Mutational analysis of an antibody Fv designed against a C2H2-type domain-containing protein

Target, a C2H2-type domain-containing protein: MFNIVGKLRCPVCAKPIQLEDKVFIDIINTVIHQKCYYQSPYYHIPKKDEGTFKKILLKYPFFIDC

Starting Fv: VH: QVQLVQSGAEVKKPGASVKVSCKASGYDFTDFYMHWVRQAPGQGLEWMGEIDADTGKTNYNEKFKSRVTMTRDTSTSTVYMELSSLRSEDTAVYYCARLDYGGTLDLWGQGTTVTVSS VL: DIQMTQSPSSLSASVGDRVTITCRASQGISNFVAWYQQKPGKAPKLLIYSSSKLQTGVPSRFSGSGSGTDFTFTISSLQPEDIATYYCQQAWDPSWTFGQGTKLEIK

Co-folded model of the target and the binder:
């Protein structure tokens, strides 16, 4: 079970990130919606990976650490 | 039954290519990554790369990047790993393994022995 | 890449002994360590994840501990079927590095 679902928010839109949302993870491990990344004139941190949030959780388990 | 079944053993000459298949069954294939790990005789485990079963996006160990290609076929729930320009040091058992939540390889294929000899 | 250094490389013990294997990471990895058992001629099998959590179906004689850089895998009472090579694996960074392995024999 993913305790992080609904608790982690996109830094641009402030909306909760859902499992099927398309996201980037940046080089400081921030998760951000892909749409929001391209729309924000102020978000400049380079991305390092991408996918649905579900797929990101598979590769970066520290987001689901208990 | 949740399982990964790999193709059979291969004998190859130096300079050839080998393509190993890994068929998944019993789970939602596109929900996971598939990894390839090899083991030379008497040696430890060596990570070769991964493929997102849904998108086909790959990430390879730099050691193999110029010679390895991983693909998948969602209609058959099968992942393929192709290693080109084979050398004798590529003689190994090649495993596919599913990445599970928690960053661990919880499901492994039976292994495919590839022997490279003249 | 995060390097995982296992100790010892090999070990011989008697049935009923307590067996301890250690793994050291080249940087802090919190509790993101897995331990695998590989019996001769077989694929590796996941035993422990998140440093100390038992995978489903794994006997309770297997345990793990540690956080940061130093991790320990323990068999509380060695059984004949535990002859295998044991590997640690870091699960912190998507480079998926394994330790070099510890070969366990029964004397």
């Amino acid at each position: 079970m993913f305790n992080i679902v609904g608790k982690l928010r996109c830094p641009v839109c402030a909306k909760p990130i859902q499992l099927e949302d398309k996201v980037f993870i940046d080089i400081i491990n921030t998760v951000i919606h892909q749409k929001c990344y391209y729309q924000s004139p102020y978000y400049h941190i380079p991305k390092k990976d991408e996918g649905t949030f579900k797929k990101i959780l598979l590769k970066y388990p520290f987001f689901i650490d208990c | 039954q949740v399982q990964l079944v790999q193709s059979g053993a291969e004998v190859k000459k130096p300079g050839a290519s080998v393509k190993v298949s890994c068929k998944a069954s019993g789970y939602d294939f596109t929900d996971f990554y598939m990894h390839w790990v090899r083991q030379a005789p008497g040696q430890g485990l060596e990570w070769m790369g991964e493929i997102d079963a849904d998108t086909g996006k790959t990430n390879y160990n730099e050691k193999f990047k110029s010679r390895v290609t991983m693909t998948r076929d969602t209609s058959t729930s099968t992942v393929y790993m192709e290693l080109s320009s084979l050398r004798s040091e590529d003689t190994a058992v090649y495993y596919c393994a599913r990445l599970d939540y928690g960053g661990t390889l919880d499901l492994w294929g039976q292994g495919t022995t590839v022997t490279v000899s003249s | 890449d995060i390097q995982m250094t296992q100790s010892p490389s090999s070990l011989s013990a008697s049935v009923g002994d307590r067996v301890t294997i250690t793994c050291r990471a080249s940087q802090g990895i919190s509790n993101f360590v897995a331990w695998y058992q590989q019996k001769p001629g077989k694929a590796p099998k996941l035993l422990i994840y998140s440093s100390s959590k038992l995978q489903t179906g794994v006997p309770s004689r297997f345990s793990g501990s540690g956080s940061g850089t130093d991790f320990t895998f323990t068999i509380s009472s060695l059984q004949p079927e535990d002859i295998a090579t044991y590997y640690c694996q870091q699960a912190w960074d998507p480079s998926w590095t394994f330790g070099q392995g510890t070969k366990l024999e029964i004397k």

The target site comprised helical residues K54, K55, L58, K59, P61, F62 and I64, strand residues K22 and D49 to T52, and loop residues M1, F2, E20 and D65. Numbering is sequential along each chain and follows no antibody scheme. All structures and effects on binding were computed rather than measured. Each step was built on and compared with the baseline, the best design up to that point.

Step 1. Heavy-chain F32Q was introduced in CDR-H1. The contacts of the phenylalanine were unknown, because the starting Fv could not be placed reliably on the target. The calculation was essentially indifferent to the mutation, and the baseline was kept. Exchanging the ring for a polar amide left the binding mode undefined.

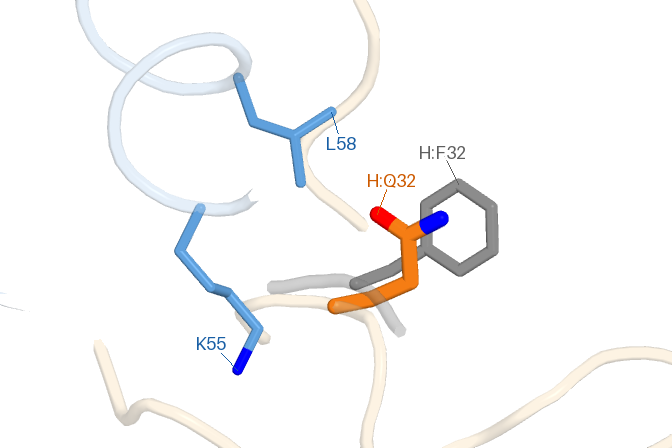
Heavy-chain F32Q with target K55 and L58, showing the old side chain in gray, the new one in orange and target residues in blue. Each close-up shows one of several predicted models, with close polar atoms joined by dashes; only those that persist from model to model count as bonds in the text.

Step 2. Light-chain F32L replaced a CDR-L1 phenylalanine whose contacts were likewise unknown. The mutation was predicted to stabilize the complex and entered the baseline. The Fv now adopted a defined pose, with the leucine against target P61 and F62. An aliphatic side chain suits this nonpolar patch, although the contacts did not explain its advantage over phenylalanine.

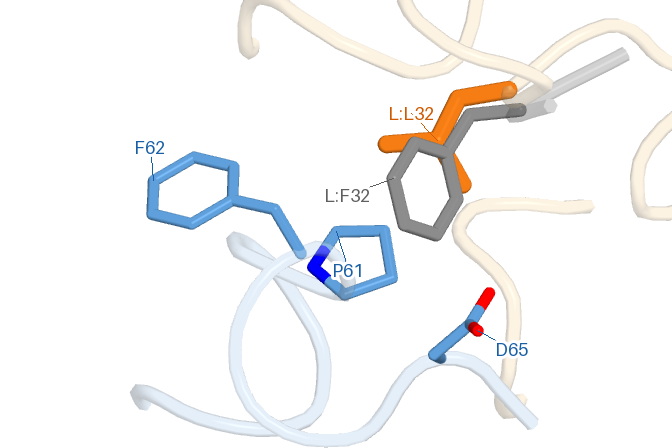
Light-chain F32L with target P61, F62 and D65.

Step 3. Heavy-chain K57G, L99A and D100I were combined with light-chain L32R. In the heavy chain, K57 had formed a salt bridge with target D49 and rested on target E50, L99 had packed against target L58 and K59, and D100 had grazed target L58. Light-chain L32 had covered target P61 and F62. The calculation strongly disfavored the set, which was discarded. No reliable pose remained, plausibly because an ion pair and nonpolar packing were removed while a charge was brought to a hydrophobic patch.

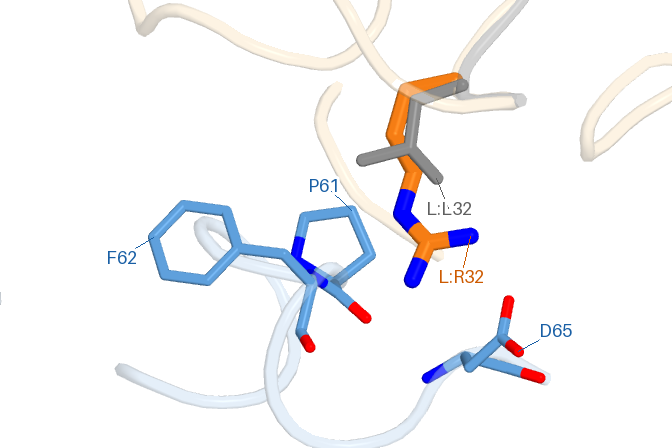
Light-chain L32R, superimposed on the baseline pose, with target P61, F62 and D65.

Step 4. This variant carried heavy-chain Y33F, D52E and G102D and light-chain S50A. Heavy-chain Y33 had lain against target K55, L58 and K59, and heavy-chain D52 had packed and paired with target K55. Heavy-chain G102 and light-chain S50 had only brushed target P61 and C66, respectively. A large destabilization was predicted, and the baseline stood. The Fv could no longer be positioned with confidence. A lengthened salt-bridge partner or a lost CDR-H3 glycine may have been responsible, but the effects were not separated.

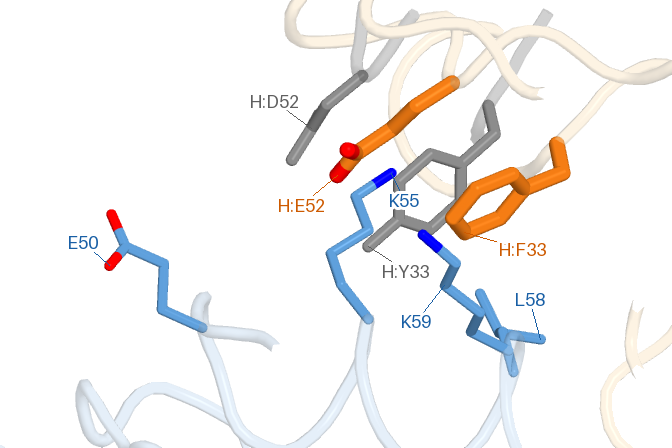
Heavy-chain Y33F and D52E with target E50, K55, L58 and K59.

Step 5. Heavy-chain G102V altered only the CDR-H3 glycine that skimmed target P61. It was predicted to destabilize the complex severely and was dropped. The binding mode was again undefined, suggesting that the loop had little room for a branched side chain or needed a backbone conformation most accessible to glycine.

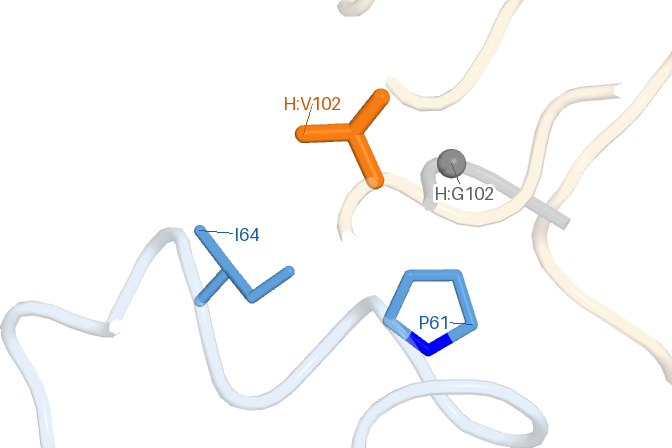
Heavy-chain G102V with target P61 and I64.

Step 6. Heavy-chain F32L and D54E were made with light-chain K53R and P94D. Three of the original residues had made marginal contacts: heavy-chain F32 with target K55 and L58, heavy-chain D54 with target K55, and light-chain K53 with target C66. Light-chain P94 had packed against target K59 and Y60. The combination was heavily disfavored by the calculation and was not retained. It gave no dependable pose, possibly because the rigid proline had helped to shape CDR-L3.

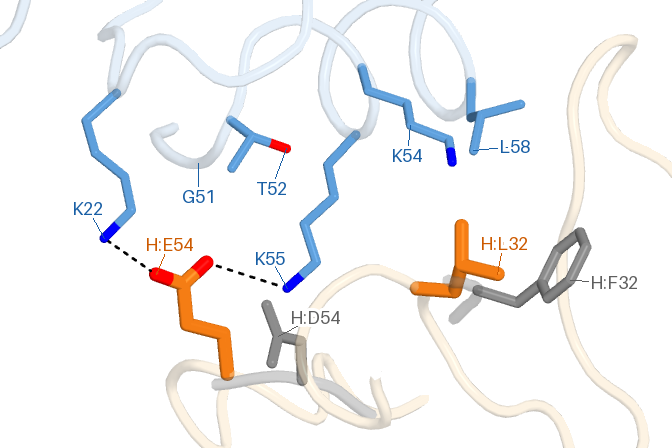
Heavy-chain D54E and F32L with target K22, G51, T52, K54, K55 and L58.

Step 7. Heavy-chain F32Y was paired with light-chain P94K. The phenylalanine had lightly touched target K55 and L58, and the proline had sat against target K59 and Y60. The pair was predicted to destabilize the complex greatly, leaving the baseline unchanged. New contacts could not be assigned. Both variants lacking the proline had now lost their pose despite opposite charges at that position, consistent with a need for its ring, though neither replacement was tested alone.

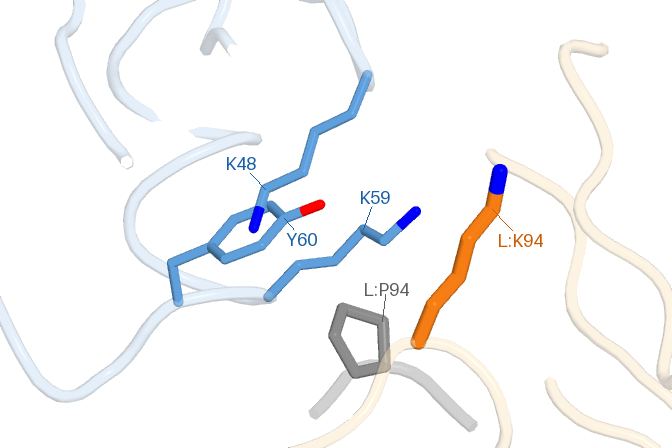
Light-chain P94K, superimposed on the baseline pose, with target K48, K59 and Y60.

Step 8. Heavy-chain Y33F and D100G were introduced with light-chain W92Y and W96Y. Heavy-chain Y33 had contacted target K55, L58 and K59, while heavy-chain D100 had scarcely reached target L58. In CDR-L3, light-chain W92 had rested on target F62 and light-chain W96 on target K59. The calculation favored this variant, which became the baseline. Heavy-chain F33 and G100 and light-chain Y92 kept their predecessors' contacts, whereas light-chain Y96 only grazed target K59 and heavy-chain E50 stopped packing against it. The contacts therefore did not explain the gain. One possibility is that removing a carboxylate beside target L58 lowered the cost of burying that surface.

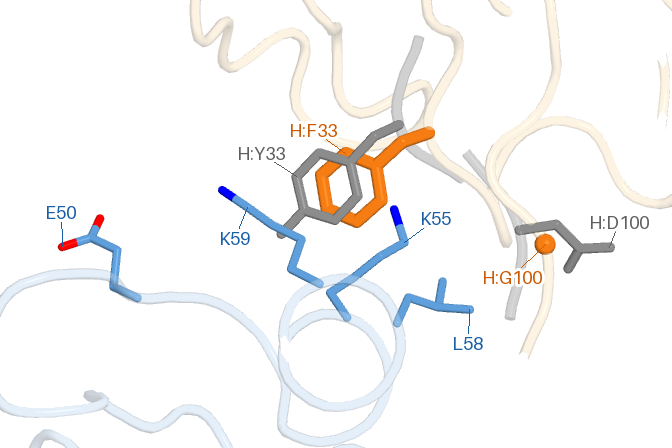
Heavy-chain Y33F and D100G with target E50, K55, L58 and K59.

Step 9. Heavy-chain F32Y and Y101L were combined with light-chain L32Y and K53R. Heavy-chain F32 had brushed target K55 and L58, and heavy-chain Y101 had packed against target F2 and L58. Light-chain L32 had covered target P61 and F62, while light-chain K53 had no persistent partner. These mutations were predicted to stabilize the complex and were carried forward. Heavy-chain Y32 settled on target L58, and heavy-chain L101 nestled among target M1, F2, L58 and I64. Heavy-chain G102 and G103 gained main-chain hydrogen bonds to the backbone of target L58. Light-chain Y32 stayed on the same patch, and light-chain R53 formed a salt bridge with target D65. In exchange, heavy-chain F33 and L99 lost their packing on target L58, heavy-chain K57 lost its salt bridge, and heavy-chain D31 approached the like-charged target E20. Closer seating of CDR-H3 and the new ion pair probably outweighed these costs, although no single mutation could be credited.

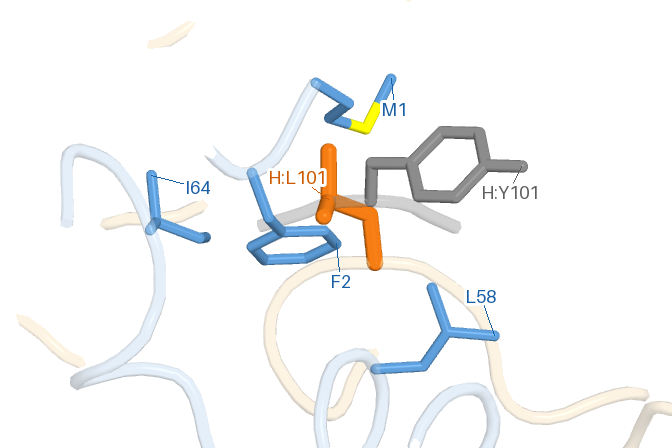
Heavy-chain Y101L with target M1, F2, L58 and I64.

Step 10. Heavy-chain A53P and N59Q changed two CDR-H2 residues that had no consistent contact with the target. Favored by the calculation, the pair joined the baseline. Heavy-chain Q59 hydrogen-bonded to target D49, presumably because the extra methylene brought its amide within reach. The proline made no steady contact but may have stiffened the loop. Heavy-chain D52 ceased packing against target K55 while keeping their salt bridge.

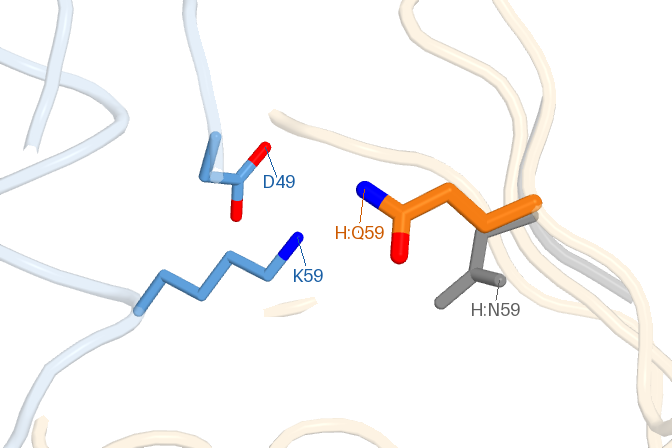
Heavy-chain N59Q with target D49 and K59.

Step 11. Heavy-chain F33D and L99E were tested with light-chain Y49L and R53N. Heavy-chain F33 had lain against target K55 and K59, and heavy-chain L99 against target K59. Light-chain Y49, a framework residue, had contacted target I64, and light-chain R53 had paired with target D65. The predicted destabilization was large, and the variant was set aside. It had no reliable pose. Although carboxylates might seem suited to the target lysines, the result suggested that nonpolar packing along the lysine side chains mattered more here. The light-chain changes may also have contributed.

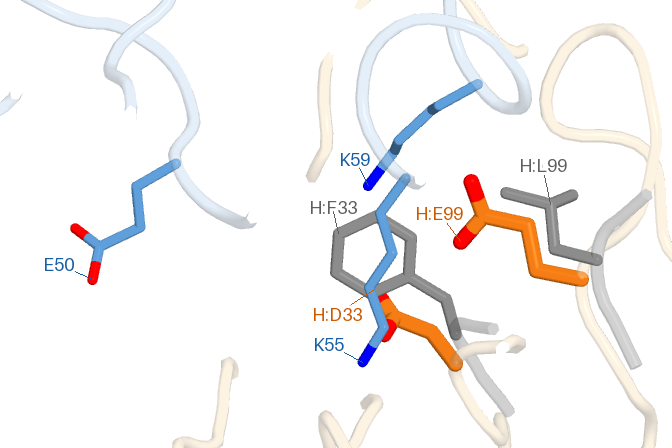
Heavy-chain F33D and L99E with target E50, K55 and K59.

Step 12. Heavy-chain D31M and K57S accompanied light-chain Y49W and S50Y. Heavy-chain D31 had packed and formed a salt bridge with target K54, close to target E20, and heavy-chain K57 had rested on target E50. Light-chain Y49 had packed against target I64, which light-chain S50 merely grazed. The calculation strongly disfavored the variant, so the baseline was kept. The methionine and tryptophan preserved packing, but the serine hardly reached target E50. Light-chain Y50 lay against target I64 and D65, and both it and light-chain Y32 hydrogen-bonded to that aspartate. These additions apparently could not offset losing the salt bridges to target K54 and D65 and the contact of heavy-chain L101 with target I64.

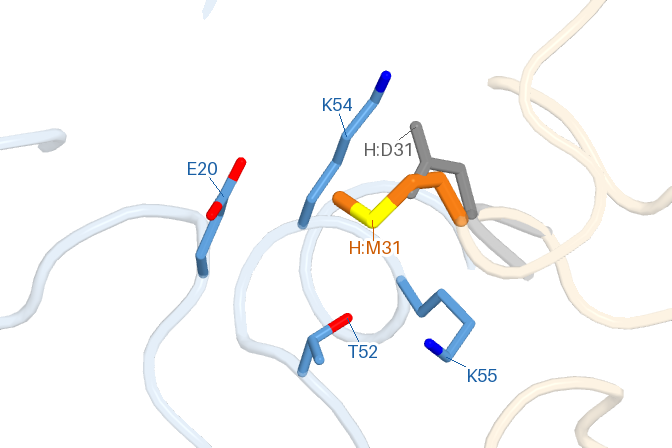
Heavy-chain D31M with target E20, T52, K54 and K55.

Step 13. Heavy-chain G102R replaced a glycine whose backbone was hydrogen-bonded to that of target L58. The mutation was predicted to destabilize the complex sharply and was not adopted. The arginine packed against target P61 and paired with target D65, which also gained packing and a hydrogen bond from light-chain Y32, and heavy-chain D31 was no longer near target E20. However, heavy-chain L101 lost target M1 and I64. Together with step 5, this suggested that a side chain here disturbs the fit of CDR-H3, at a cost that a new salt bridge did not repay.

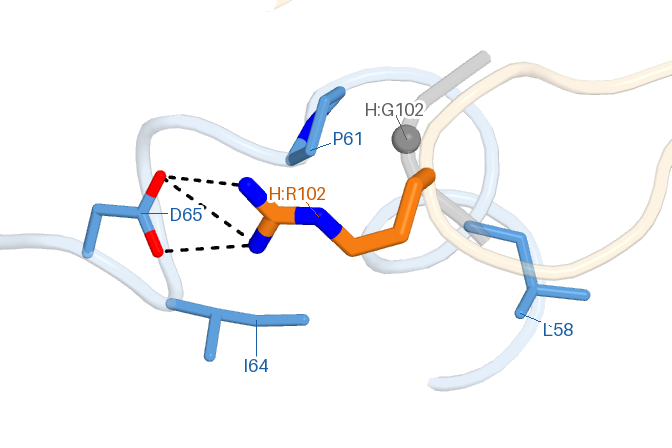
Heavy-chain G102R with target L58, P61, I64 and D65.

Step 14. Heavy-chain D31L and F33D were made in CDR-H1. The original aspartate had paired with target K54 near target E20, and the phenylalanine had covered target K55 and K59. Strongly disfavored by the calculation, the variant was discarded. Its binding mode was unresolved, probably reflecting the combined loss of a salt bridge and of aromatic packing on the target lysines.

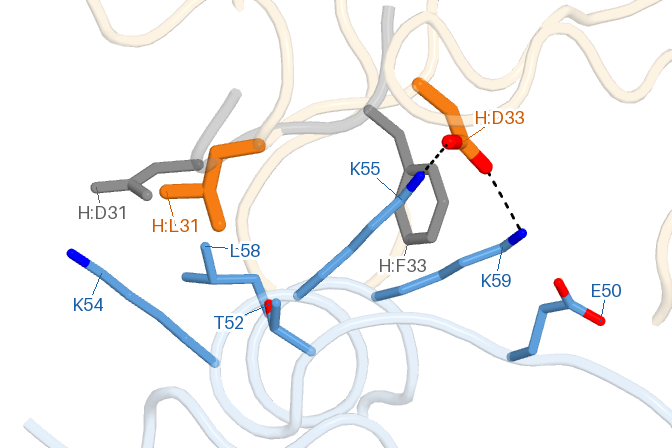
Heavy-chain D31L and F33D with target E50, T52, K54, K55, L58 and K59.

Step 15. Heavy-chain D31W changed only the aspartate that bridged to target K54 beside target E20. It was predicted to destabilize the complex, and the baseline was retained. The tryptophan spread over target L19, E20 and K54. Heavy-chain D52 regained packing on target K55, while heavy-chain L101 lost target M1. The salt bridge thus appeared to be worth more than the broader packing, despite the nearby like charge.

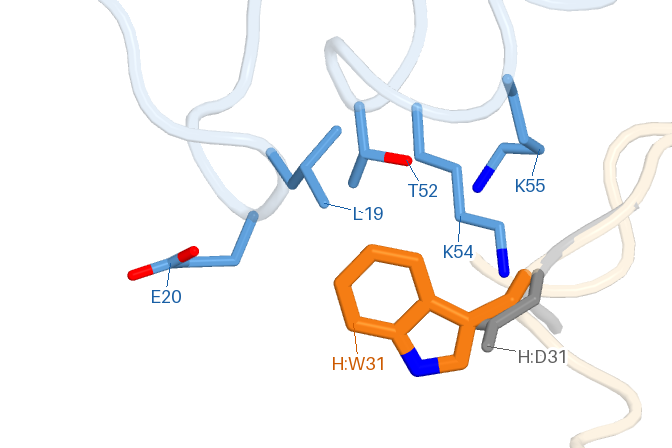
Heavy-chain D31W with target L19, E20, T52, K54 and K55.

Step 16. Heavy-chain T30S, Y32M and F33L were combined with light-chain R53Y. In the heavy chain, T30 had made a backbone hydrogen bond to target K55, Y32 had rested on target L58, and F33 had spanned target K55 and K59. Light-chain R53 had paired with target D65. The calculation disfavored the set by a wide margin, and it was dropped. The serine and methionine preserved the earlier contacts, and heavy-chain D52 packed against target K55 again, while heavy-chain E50 was no longer near target D49. However, the leucine missed target K59, and the new tyrosine offered target D65 only a neutral hydrogen bond. These two losses were the likeliest causes.

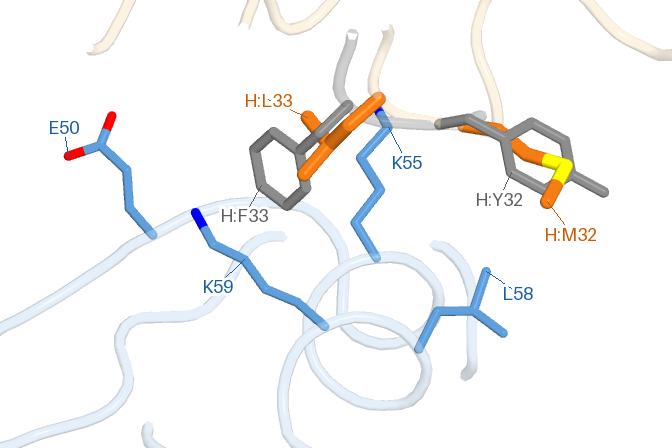
Heavy-chain F33L and Y32M with target E50, K55, L58 and K59.

Step 17. Heavy-chain T30E, D52Y and G103Y were introduced with light-chain Y32V. Heavy-chain T30 and D52 had held target K55 through a backbone hydrogen bond and a salt bridge, respectively. Heavy-chain G103 had bonded to the backbone of target L58, and light-chain Y32 had covered target P61 and F62. The mutations were predicted to destabilize the complex severely and were not kept. No trustworthy pose emerged. Crowding in CDR-H3, the lost ion pair and reduced light-chain packing could each have contributed.

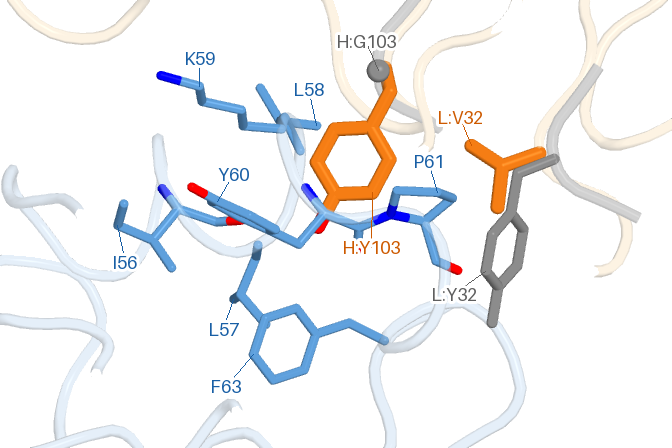
Heavy-chain G103Y and light-chain Y32V, superimposed on the baseline pose, with target I56 to P61 and F63.

The best design was that of step 10, which the calculation favored far above the starting Fv and modelled with a confident interface. It carried heavy-chain F32Y, Y33F, A53P, N59Q, D100G and Y101L and light-chain F32Y, K53R, W92Y and W96Y.

Final Fv: VH: QVQLVQSGAEVKKPGASVKVSCKASGYDFTDYFMHWVRQAPGQGLEWMGEIDPDTGKTQYNEKFKSRVTMTRDTSTSTVYMELSSLRSEDTAVYYCARLGLGGTLDLWGQGTTVTVSS VL: DIQMTQSPSSLSASVGDRVTITCRASQGISNYVAWYQQKPGKAPKLLIYSSSRLQTGVPSRFSGSGSGTDFTFTISSLQPEDIATYYCQQAYDPSYTFGQGTKLEIK

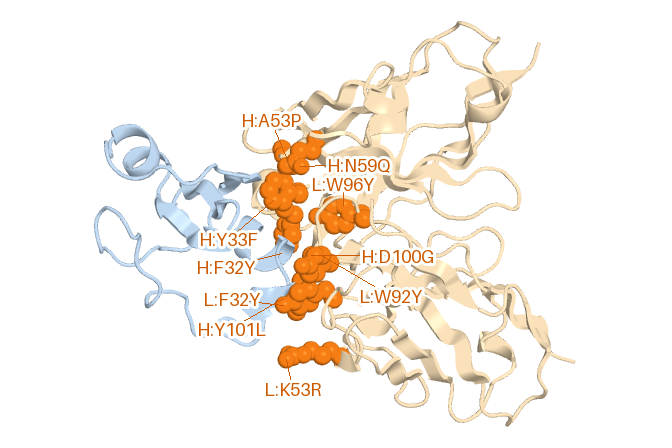
The final complex, with the target in pale blue, the Fv in pale orange and side chains differing from the start as orange spheres.

Overall, the predictions favored a binder that covers the target's nonpolar surface and pairs with the surrounding charges. Heavy-chain L101 supplied an aliphatic side chain for target M1, F2, L58 and I64, and heavy-chain G102 and G103 brought the loop backbone against target L58. Aromatic rings surrounded this core: heavy-chain Y32 on target L58, heavy-chain F33 on target K55 and K59, and light-chain Y49 on target I64. Heavy-chain L99 added nonpolar packing on target K59, and leucine or tyrosine at light-chain position 32 suited target P61 and F62.

The favored polar arrangement placed acidic heavy-chain D31, D52 and E50 opposite target K54, K55 and K59, respectively, and basic light-chain R53 opposite target D65. Hydrogen bonds linked heavy-chain Q59 to target D49 and heavy-chain T30 to target K55. Single mutations argued against adding a side chain at heavy-chain G102 or trading the charge of heavy-chain D31 for bulk. Less directly, combined mutations argued against acids at heavy-chain positions 33 and 99, and against replacing heavy-chain G103 or light-chain R53 or P94. Extra contacts gained at the expense of these features did not improve predicted binding.